# A nanobody at the surface of SecA

The target was the bacterial preprotein translocase subunit SecA, possibly a single domain of it.

Target sequence: MVRASGLNATVVYDIFSGKSRPGRDHAIMLAFGLKCTLRETQRLLRLAGVSELWCKQRRDAIIIWCIRNGFDRIATDDELYRMGEATLLPAD

Starting nanobody, numbered sequentially like the target: QVQLVESGGGLVQPGRSLRLSCAASGYSISRRLMAWYRQAPGKQRELVASIYSDGRTEYADSVKGRFTISRDNGKNTVYLQMNSLKPEDTAVYYCNVPNTDYWGQGTQVTVSS

Predicted complex (target, then binder):
């Protein structure tokens, strides 16, 4: 879970324990690490207090498509990069 | 149109090995998280192993060191090598793309002396 989300174990623990509130991209990465469907991802974003993915926003539409097509976080970031959008995990 | 077909299950004695295959059609597995789940009679389905697009793997504690998940993107196939099988591994094993609804039909693994 932790490595799959792109977040280290401490960050994941802090979010679940309520010690840290995730930024939107971190919440999306957590949804990938938890193997969430699109519906579950949108619920996680709401619970995290950030905006849900919106299909009329280009970057969000790419993420929605990737989730619906079974892409993991790594492949989703590759698609975001290829399409000229900011990745979820900052580039090295 | 998307199909996942599991094979390789069977009846084996404790301590023996089986290799499960999951052949995908209708889409490529190469960019996808792939997983094996199992469900024993009367129990909830549990995650056994998962493999990410970059080849990283995760395992349930009960199978670590005994089971190995792998992928062959050229054959569009995911494998589960199950070594040192125990009676408690008896279950129907399912291939799945976890963040979707794509499930295989399952293959029965029975470990009995």
């Amino acid at each position: 879970m932790v490595r799959a989300s792109g977040l280290n174990a401490t960050v994941v623990y802090d979010i679940f324990s309520g010690k840290s509130r995730p930024g939107r991209d971190h919440a999306i990465m957590l949804a990938f690490g938890l193997k969430c469907t699109l519906r579950e991802t949108q619920r996680l974003l709401r619970l995290a207090g950030v905006s849900e993915l919106w299909c009329k926003q280009r970057r969000d539409a790419i993420i929605i498509w990737c989730i619906r097509n079974g892409f993991d976080r790594i492949a989703t970031d590759d698609e975001l990069y290829r399409m000229g959008e900011a990745t979820l995990l900052p580039a090295d | 149109q998307v199909q996942l077909v599991e094979s390789g299950g069977g009846l084996v004695q404790p301590g023996r090995s089986l290799r499960l295959s999951c052949a995908a059609s209708g889409y490529s597995i190469s960019r996808r998280l792939m997983a094996w789940y199992r469900q024993a009679p009367g129990k909830q389905r549990e995650l056994v192993a998962s493999i990410y697009s970059d080849g990283r793997t995760e395992y349930a504690d009960s199978v670590k060191g005994r089971f190995t998940i792998s992928r062959d993107n050229g054959k569009n196939t995911v494998y589960l090598q199950m070594n040192s099988l125990k009676p408690e591994d008896t279950a129907v094993y399912y291939c799945n793309v976890p963040n979707t609804d794509y499930w295989g039909q399952g293959t029965q693994v029975t470990v009995s002396s």

All structures and binding changes described here came from computational prediction, and none was measured.

## Target Asp72 and the CDR3 loop

The first round made the mutation Ser53→Ala in the nanobody's CDR2, where the serine hydrogen-bonded to target Asp72 through both backbone and side chain. Predicted affinity was far lower, and the starting design remained the current lead. The variant could not be placed reliably on the target. Alanine is essentially serine without its hydroxyl, so that group's bond to the carboxylate was probably an important anchor.

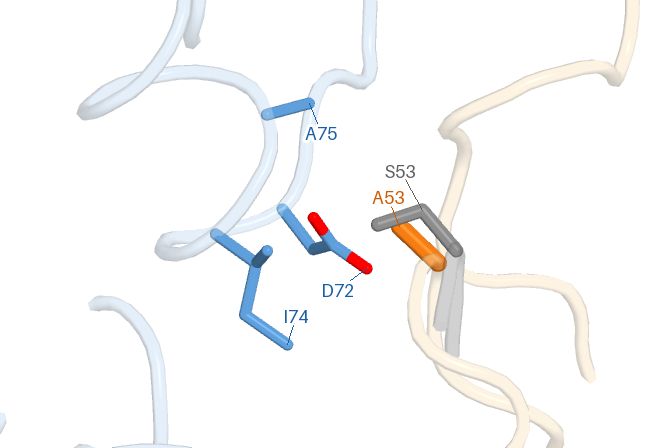
Ser53→Ala overlaid on the earlier pose near target Asp72, Ile74 and Ala75, with the old side chain gray, the new one orange and target residues blue. Dashes in these pictures mark polar contacts in a single prediction; the description keeps to bonds found in a majority of the models.

Round two combined Val97→Phe and Pro98→Gln in CDR3. The valine rested on target Gly70, and the proline on target Lys35. The pair was predicted to impair binding and was dropped. No dependable binding geometry emerged; either the bulky ring or the polar amide may have disturbed the fit.

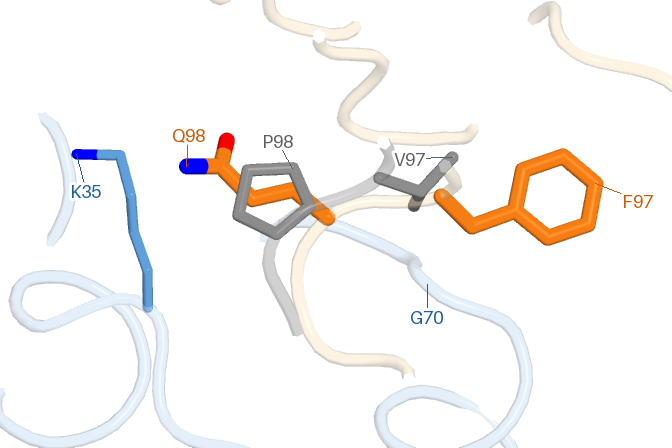
Val97→Phe and Pro98→Gln beside target Lys35 and Gly70.

Next came Thr100→Ile, at a CDR3 position that only grazed the target from Ile67 to Gly70. This variant was predicted to bind more tightly and became the current lead. Ile100 settled against target Arg68, whose hydrocarbon stem plausibly suited a larger nonpolar neighbor. Elsewhere, binder Val97 left target Gly70, and binder Arg56 was no longer near the similarly charged target Arg73.

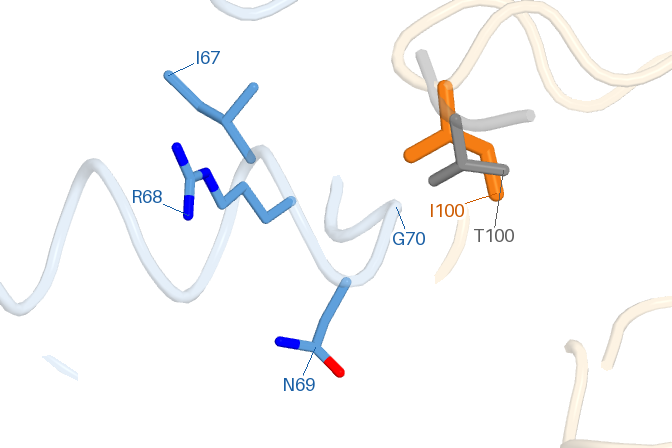
Thr100→Ile with target Ile67, Arg68, Asn69 and Gly70.

## CDR1 and CDR2

Round four introduced Arg31→Pro in CDR1 and Asp54→His in CDR2. Arg31 lay on target Phe71, hydrogen-bonded to the backbone of target Asp72 and Ala75, and formed a salt bridge with target Glu79, although the target's positive Arg82 was also close. Asp54 leaned on target Ile74. The mutations were predicted to be tolerated, with little change in binding, and were not adopted. Pro31 preserved the Phe71 contact and the backbone bond to Asp72, His54 stayed on Ile74, and binder Ile100 reached target Gly70. Relief from repulsion may have offset the lost polar bonds.

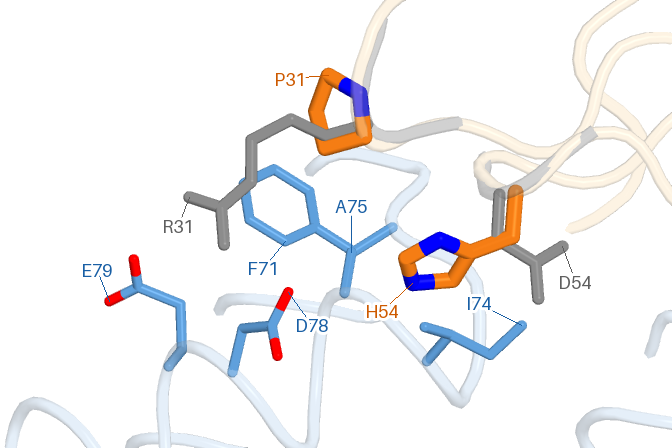
Arg31→Pro and Asp54→His with target Phe71, Ile74, Ala75, Asp78 and Glu79.

In round five, Leu33→Arg replaced a CDR1 side chain that lay against target Lys35. It was predicted to be severely damaging and was discarded. The model found no convincing arrangement for the complex. A leucine can cushion the carbon chain of a lysine, whereas arginine would presumably have brought two positive charges together.

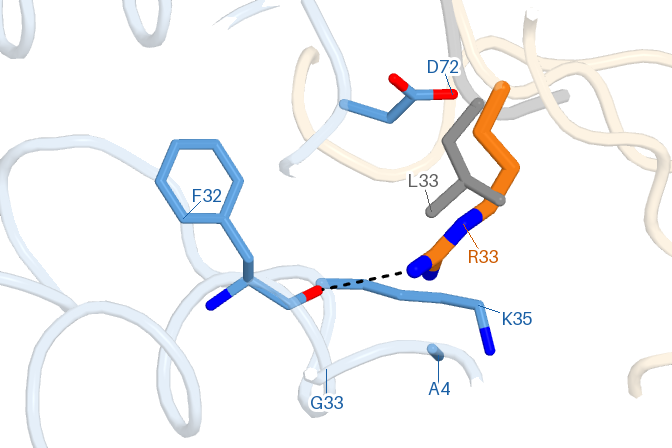
Leu33→Arg among target Ala4, Phe32, Gly33, Lys35 and Asp72.

Two CDR2 serines changed in round six, through Ser50→Glu and Ser53→His. Ser50 only brushed target Lys35, while Ser53 held its hydrogen bonds to target Asp72. Predicted affinity fell steeply, leaving the current lead in place. The new contacts could not be established. Loss of the Ser53 hydroxyl would fit the first round, but the glutamate may also have contributed.

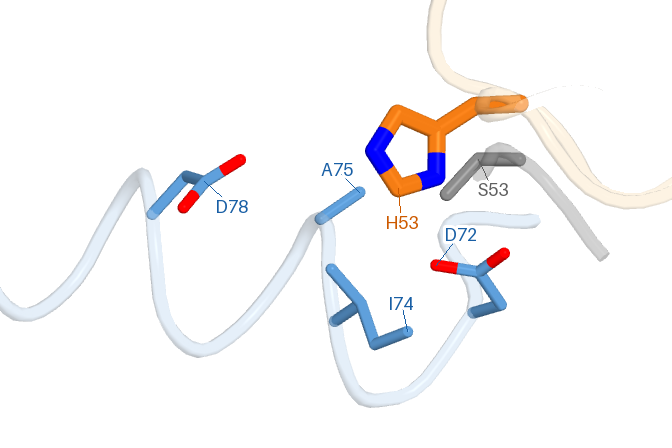
Ser53→His near target Asp72, Ile74, Ala75 and Asp78.

## Around target Lys35 and Arg3

Round seven tested Pro98→Arg alone, again replacing the ring that rested on target Lys35. The variant was predicted to bind much more weakly and was set aside. Its position on the target was uncertain. As at binder position 33, a long, positive side chain was probably a poor neighbor for the lysine.

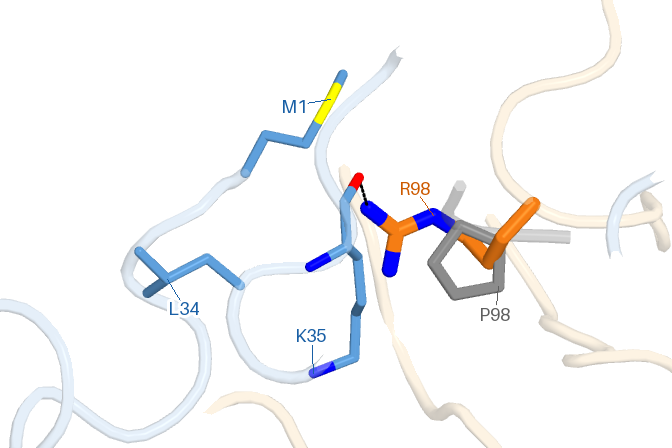
Pro98→Arg with target Met1, Leu34 and Lys35.

Round eight paired Arg56→Tyr in CDR2 with Pro98→Ile. The arginine had no consistent partner on the target, and the proline was still against target Lys35. Together the mutations were predicted to improve binding, and both entered the current lead. Tyr56 lay against target Arg3, a pairing in which an aromatic ring can favorably meet a positive group, and Ile98 maintained a nonpolar contact with Lys35. Either could have supplied the gain.

Neighboring contacts shifted too. Binder Asp54 gained a salt bridge with target Arg3, and binder Val97 returned to target Gly70. Binder Asn99 exchanged its contacts with target Gly70 and Phe71 for a hydrogen bond to the Lys35 backbone, while binder Ile100 lost its hold on target Arg68.

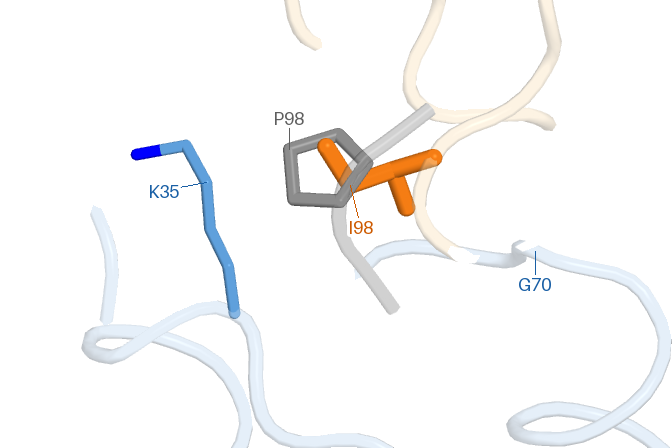
Pro98→Ile beside target Lys35 and Gly70.

In round nine, Arg32→Tyr in CDR1 accompanied the reversion Tyr56→Arg. Arg32 hydrogen-bonded to the backbone of target Asn69 and lay across target Gly70 and Phe71; Tyr56 contacted target Arg3. The combination was predicted to impair binding greatly and was not kept. Tyr32 retained only Phe71, and Arg56 again lacked a stable partner. Although binder Ile98 reached Gly70, binder Asp54 lost its salt bridge and binder Tyr52 left target Ala4. Contacts thinned in both mutated loops, so neither mutation could be singled out.

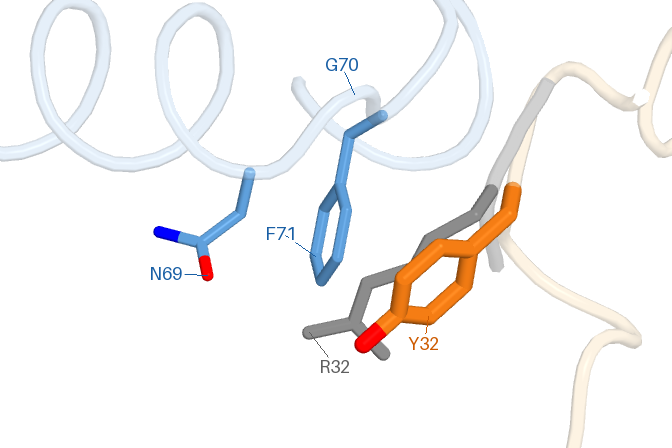
Arg32→Tyr with target Asn69, Gly70 and Phe71.

Round ten applied Arg31→Pro and Asp54→His to the current lead as it now stood. Here Arg31 touched target Phe71 and paired with target Glu79, still near target Arg82, while Asp54 contacted target Ile74 and Arg3. Predicted affinity was higher, and both mutations were carried forward. Pro31 stayed on Phe71 and His54 on Ile74, but both salt bridges disappeared, so the contacts did not readily explain the gain. Less repulsion from Arg82 or a stiffer CDR1 may have helped. Since the same pair had been neutral in round four, its value apparently depended on the surrounding sequence.

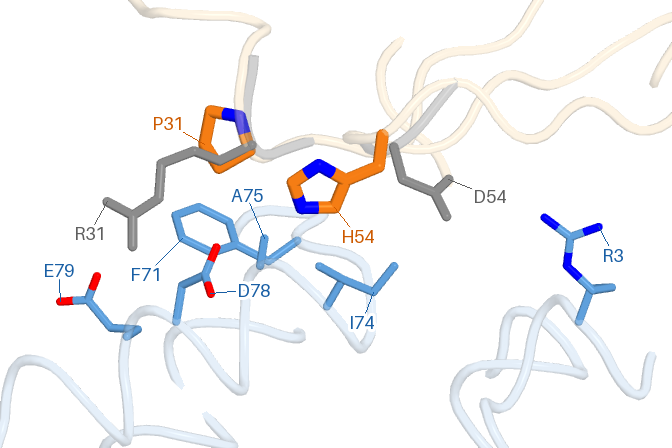
Arg31→Pro and Asp54→His with target Arg3, Phe71, Ile74, Ala75, Asp78 and Glu79.

## Binder Tyr52 and the adjoining contacts

Round eleven brought Ser50→Asp and Tyr52→His into CDR2. Ser50 scarcely reached target Lys35, whereas Tyr52 hydrogen-bonded to it and rested on target Ala4 and Asp72. Predicted affinity was about the same, and the current lead stood. Asp50 lay against Lys35 and formed a salt bridge with it, while His52 kept only Ala4. One interaction with the lysine had replaced another, though this round alone could not show whether either mattered.

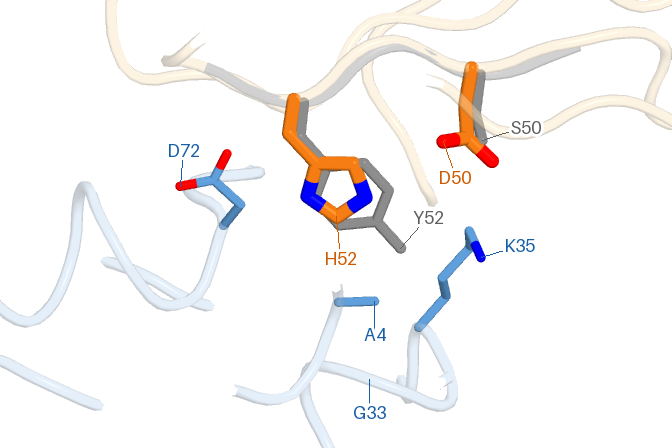
Ser50→Asp and Tyr52→His among target Ala4, Gly33, Lys35 and Asp72.

Arg32→Pro and Tyr56→Phe followed in round twelve. The arginine spanned target Asn69, Gly70 and Phe71, and the tyrosine met target Arg3. The pair was predicted to be highly damaging and was abandoned. No trustworthy model of the complex resulted. Phenylalanine preserves the aromatic ring, while proline lacks arginine's reach and constrains the backbone, making position 32 the likelier but unproven cause.

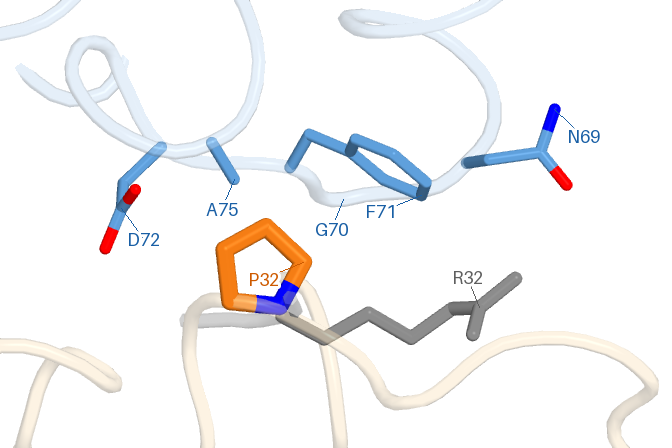
Arg32→Pro overlaid on the earlier pose near target Asn69, Gly70, Phe71, Asp72 and Ala75.

Round thirteen isolated Tyr52→His, replacing the ring that contacted target Ala4, Asp72 and Lys35. The mutation was predicted to be tolerated without real benefit, so tyrosine stayed. His52 again touched only Ala4. The tyrosine's other contacts therefore seemed dispensable, and by comparison the Asp50 salt bridge in round eleven had apparently added little.

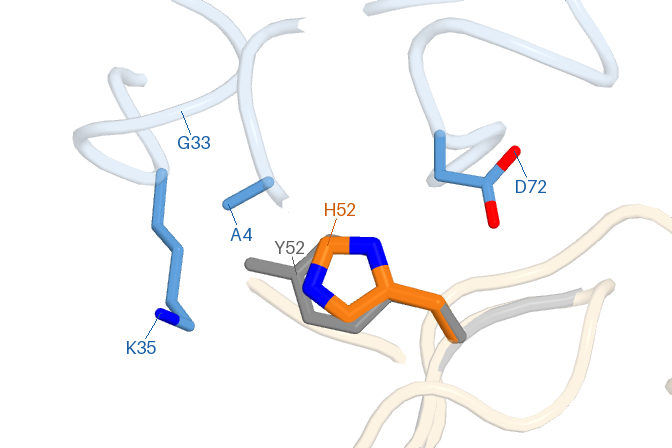
Tyr52→His with target Ala4, Gly33, Lys35 and Asp72.

## The target stretch from Asn69 to Asp72

In round fourteen, Ser53→Pro and Tyr56→Ser altered the residues that hydrogen-bonded to target Asp72 and lay against target Arg3, respectively. This variant was predicted to bind far more weakly and was not pursued. Pro53 still touched Asp72 but had neither a hydroxyl nor a backbone NH to offer, and Ser56 made no lasting contact. Binder Arg32 gained a hydrogen bond to target Asn69, and binder Tyr52 moved against target Lys35. However, binder Val97 left target Gly70, and binder Asn99 lost a bond to the target's Cys36 backbone. Both mutated sites may have shared in the decline.

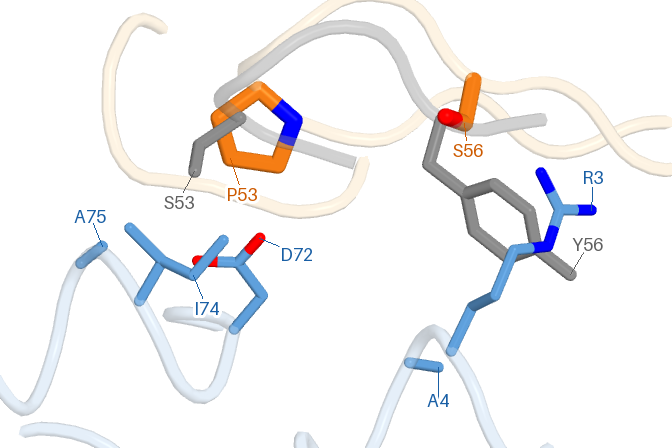
Ser53→Pro and Tyr56→Ser with target Arg3, Ala4, Asp72, Ile74 and Ala75.

Round fifteen changed adjacent CDR1 residues with Arg32→Asn and Leu33→Phe. Arg32 covered target Asn69 through Phe71, while Leu33 lay on target Lys35 and shared a backbone hydrogen bond with target Gly70. The mutations were predicted to impair binding severely, and neither was retained. The binding geometry remained unresolved. Asparagine may have been too short, phenylalanine too bulky, or both.

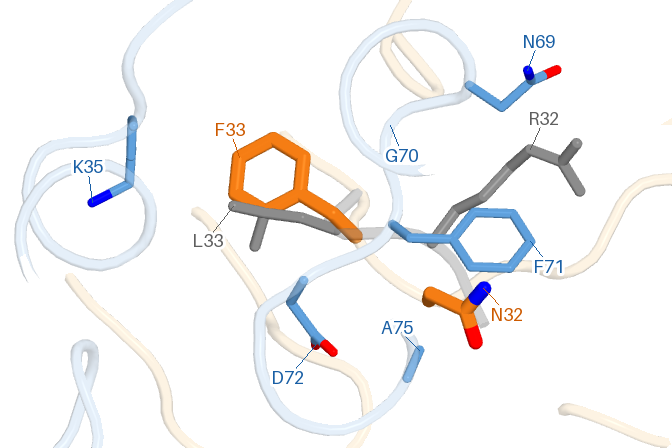
Arg32→Asn and Leu33→Phe overlaid on the earlier pose near target Lys35, Asn69, Gly70, Phe71, Asp72 and Ala75.

Round sixteen combined Ser50→Gln, at the fringe of target Lys35, with Ser53→Met, at the hydrogen bonds to target Asp72. Predicted affinity was much lower, and the current lead was unchanged. The model could not settle on a credible complex. Methionine cannot replace a hydroxyl as a hydrogen-bond donor, which fit the other results at position 53, although a cost from glutamine could not be excluded.

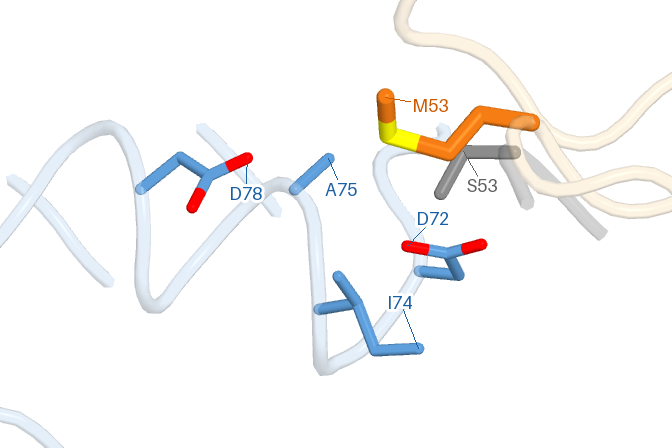
Ser53→Met near target Asp72, Ile74, Ala75 and Asp78.

## The complex as a whole

The best design was the one from round ten, carrying Arg31→Pro, Asp54→His, Arg56→Tyr, Pro98→Ile and Thr100→Ile. It was predicted to bind far more tightly than the starting nanobody, with moderate confidence in the modelled interface.

Final sequence: QVQLVESGGGLVQPGRSLRLSCAASGYSISPRLMAWYRQAPGKQRELVASIYSHGYTEYADSVKGRFTISRDNGKNTVYLQMNSLKPEDTAVYYCNVINIDYWGQGTQVTVSS

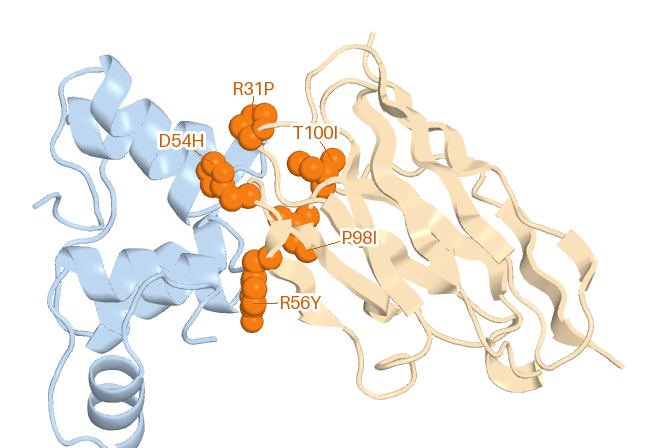
The whole final complex, with the target pale blue, the binder pale orange and side chains that differ from the start shown as orange spheres.

## What the target asks of a binder

The predictions favored a small hydrogen-bond donor, serine, at binder position 53 opposite target Asp72, and a long arginine at position 32 across target Asn69 to Phe71. Every variant that replaced either fared much worse, though only Ser53→Ala was tested alone. Around target Lys35 they favored aliphatic side chains, Leu33 and Ile98, in an interface that also retained a salt bridge from binder Glu58. Binder Val97 covered target Gly70, and binder Asn99 bonded to the backbone of target Lys35 and Cys36 while resting on target Thr37.

Binder Tyr56 on target Arg3, Pro31 on target Phe71 and His54 on target Ile74 were favored as members of paired mutations. Ile100 helped when introduced, but its Arg68 contact did not persist. Position 52 accepted either tyrosine or histidine.

The predictions argued most clearly against removing the Ser53 hydroxyl and against placing arginine at position 33 or 98, beside target Lys35. They also gave little reason to pursue salt bridges for their own sake: adding one brought no evident gain, and the best design had given up those at positions 31 and 54.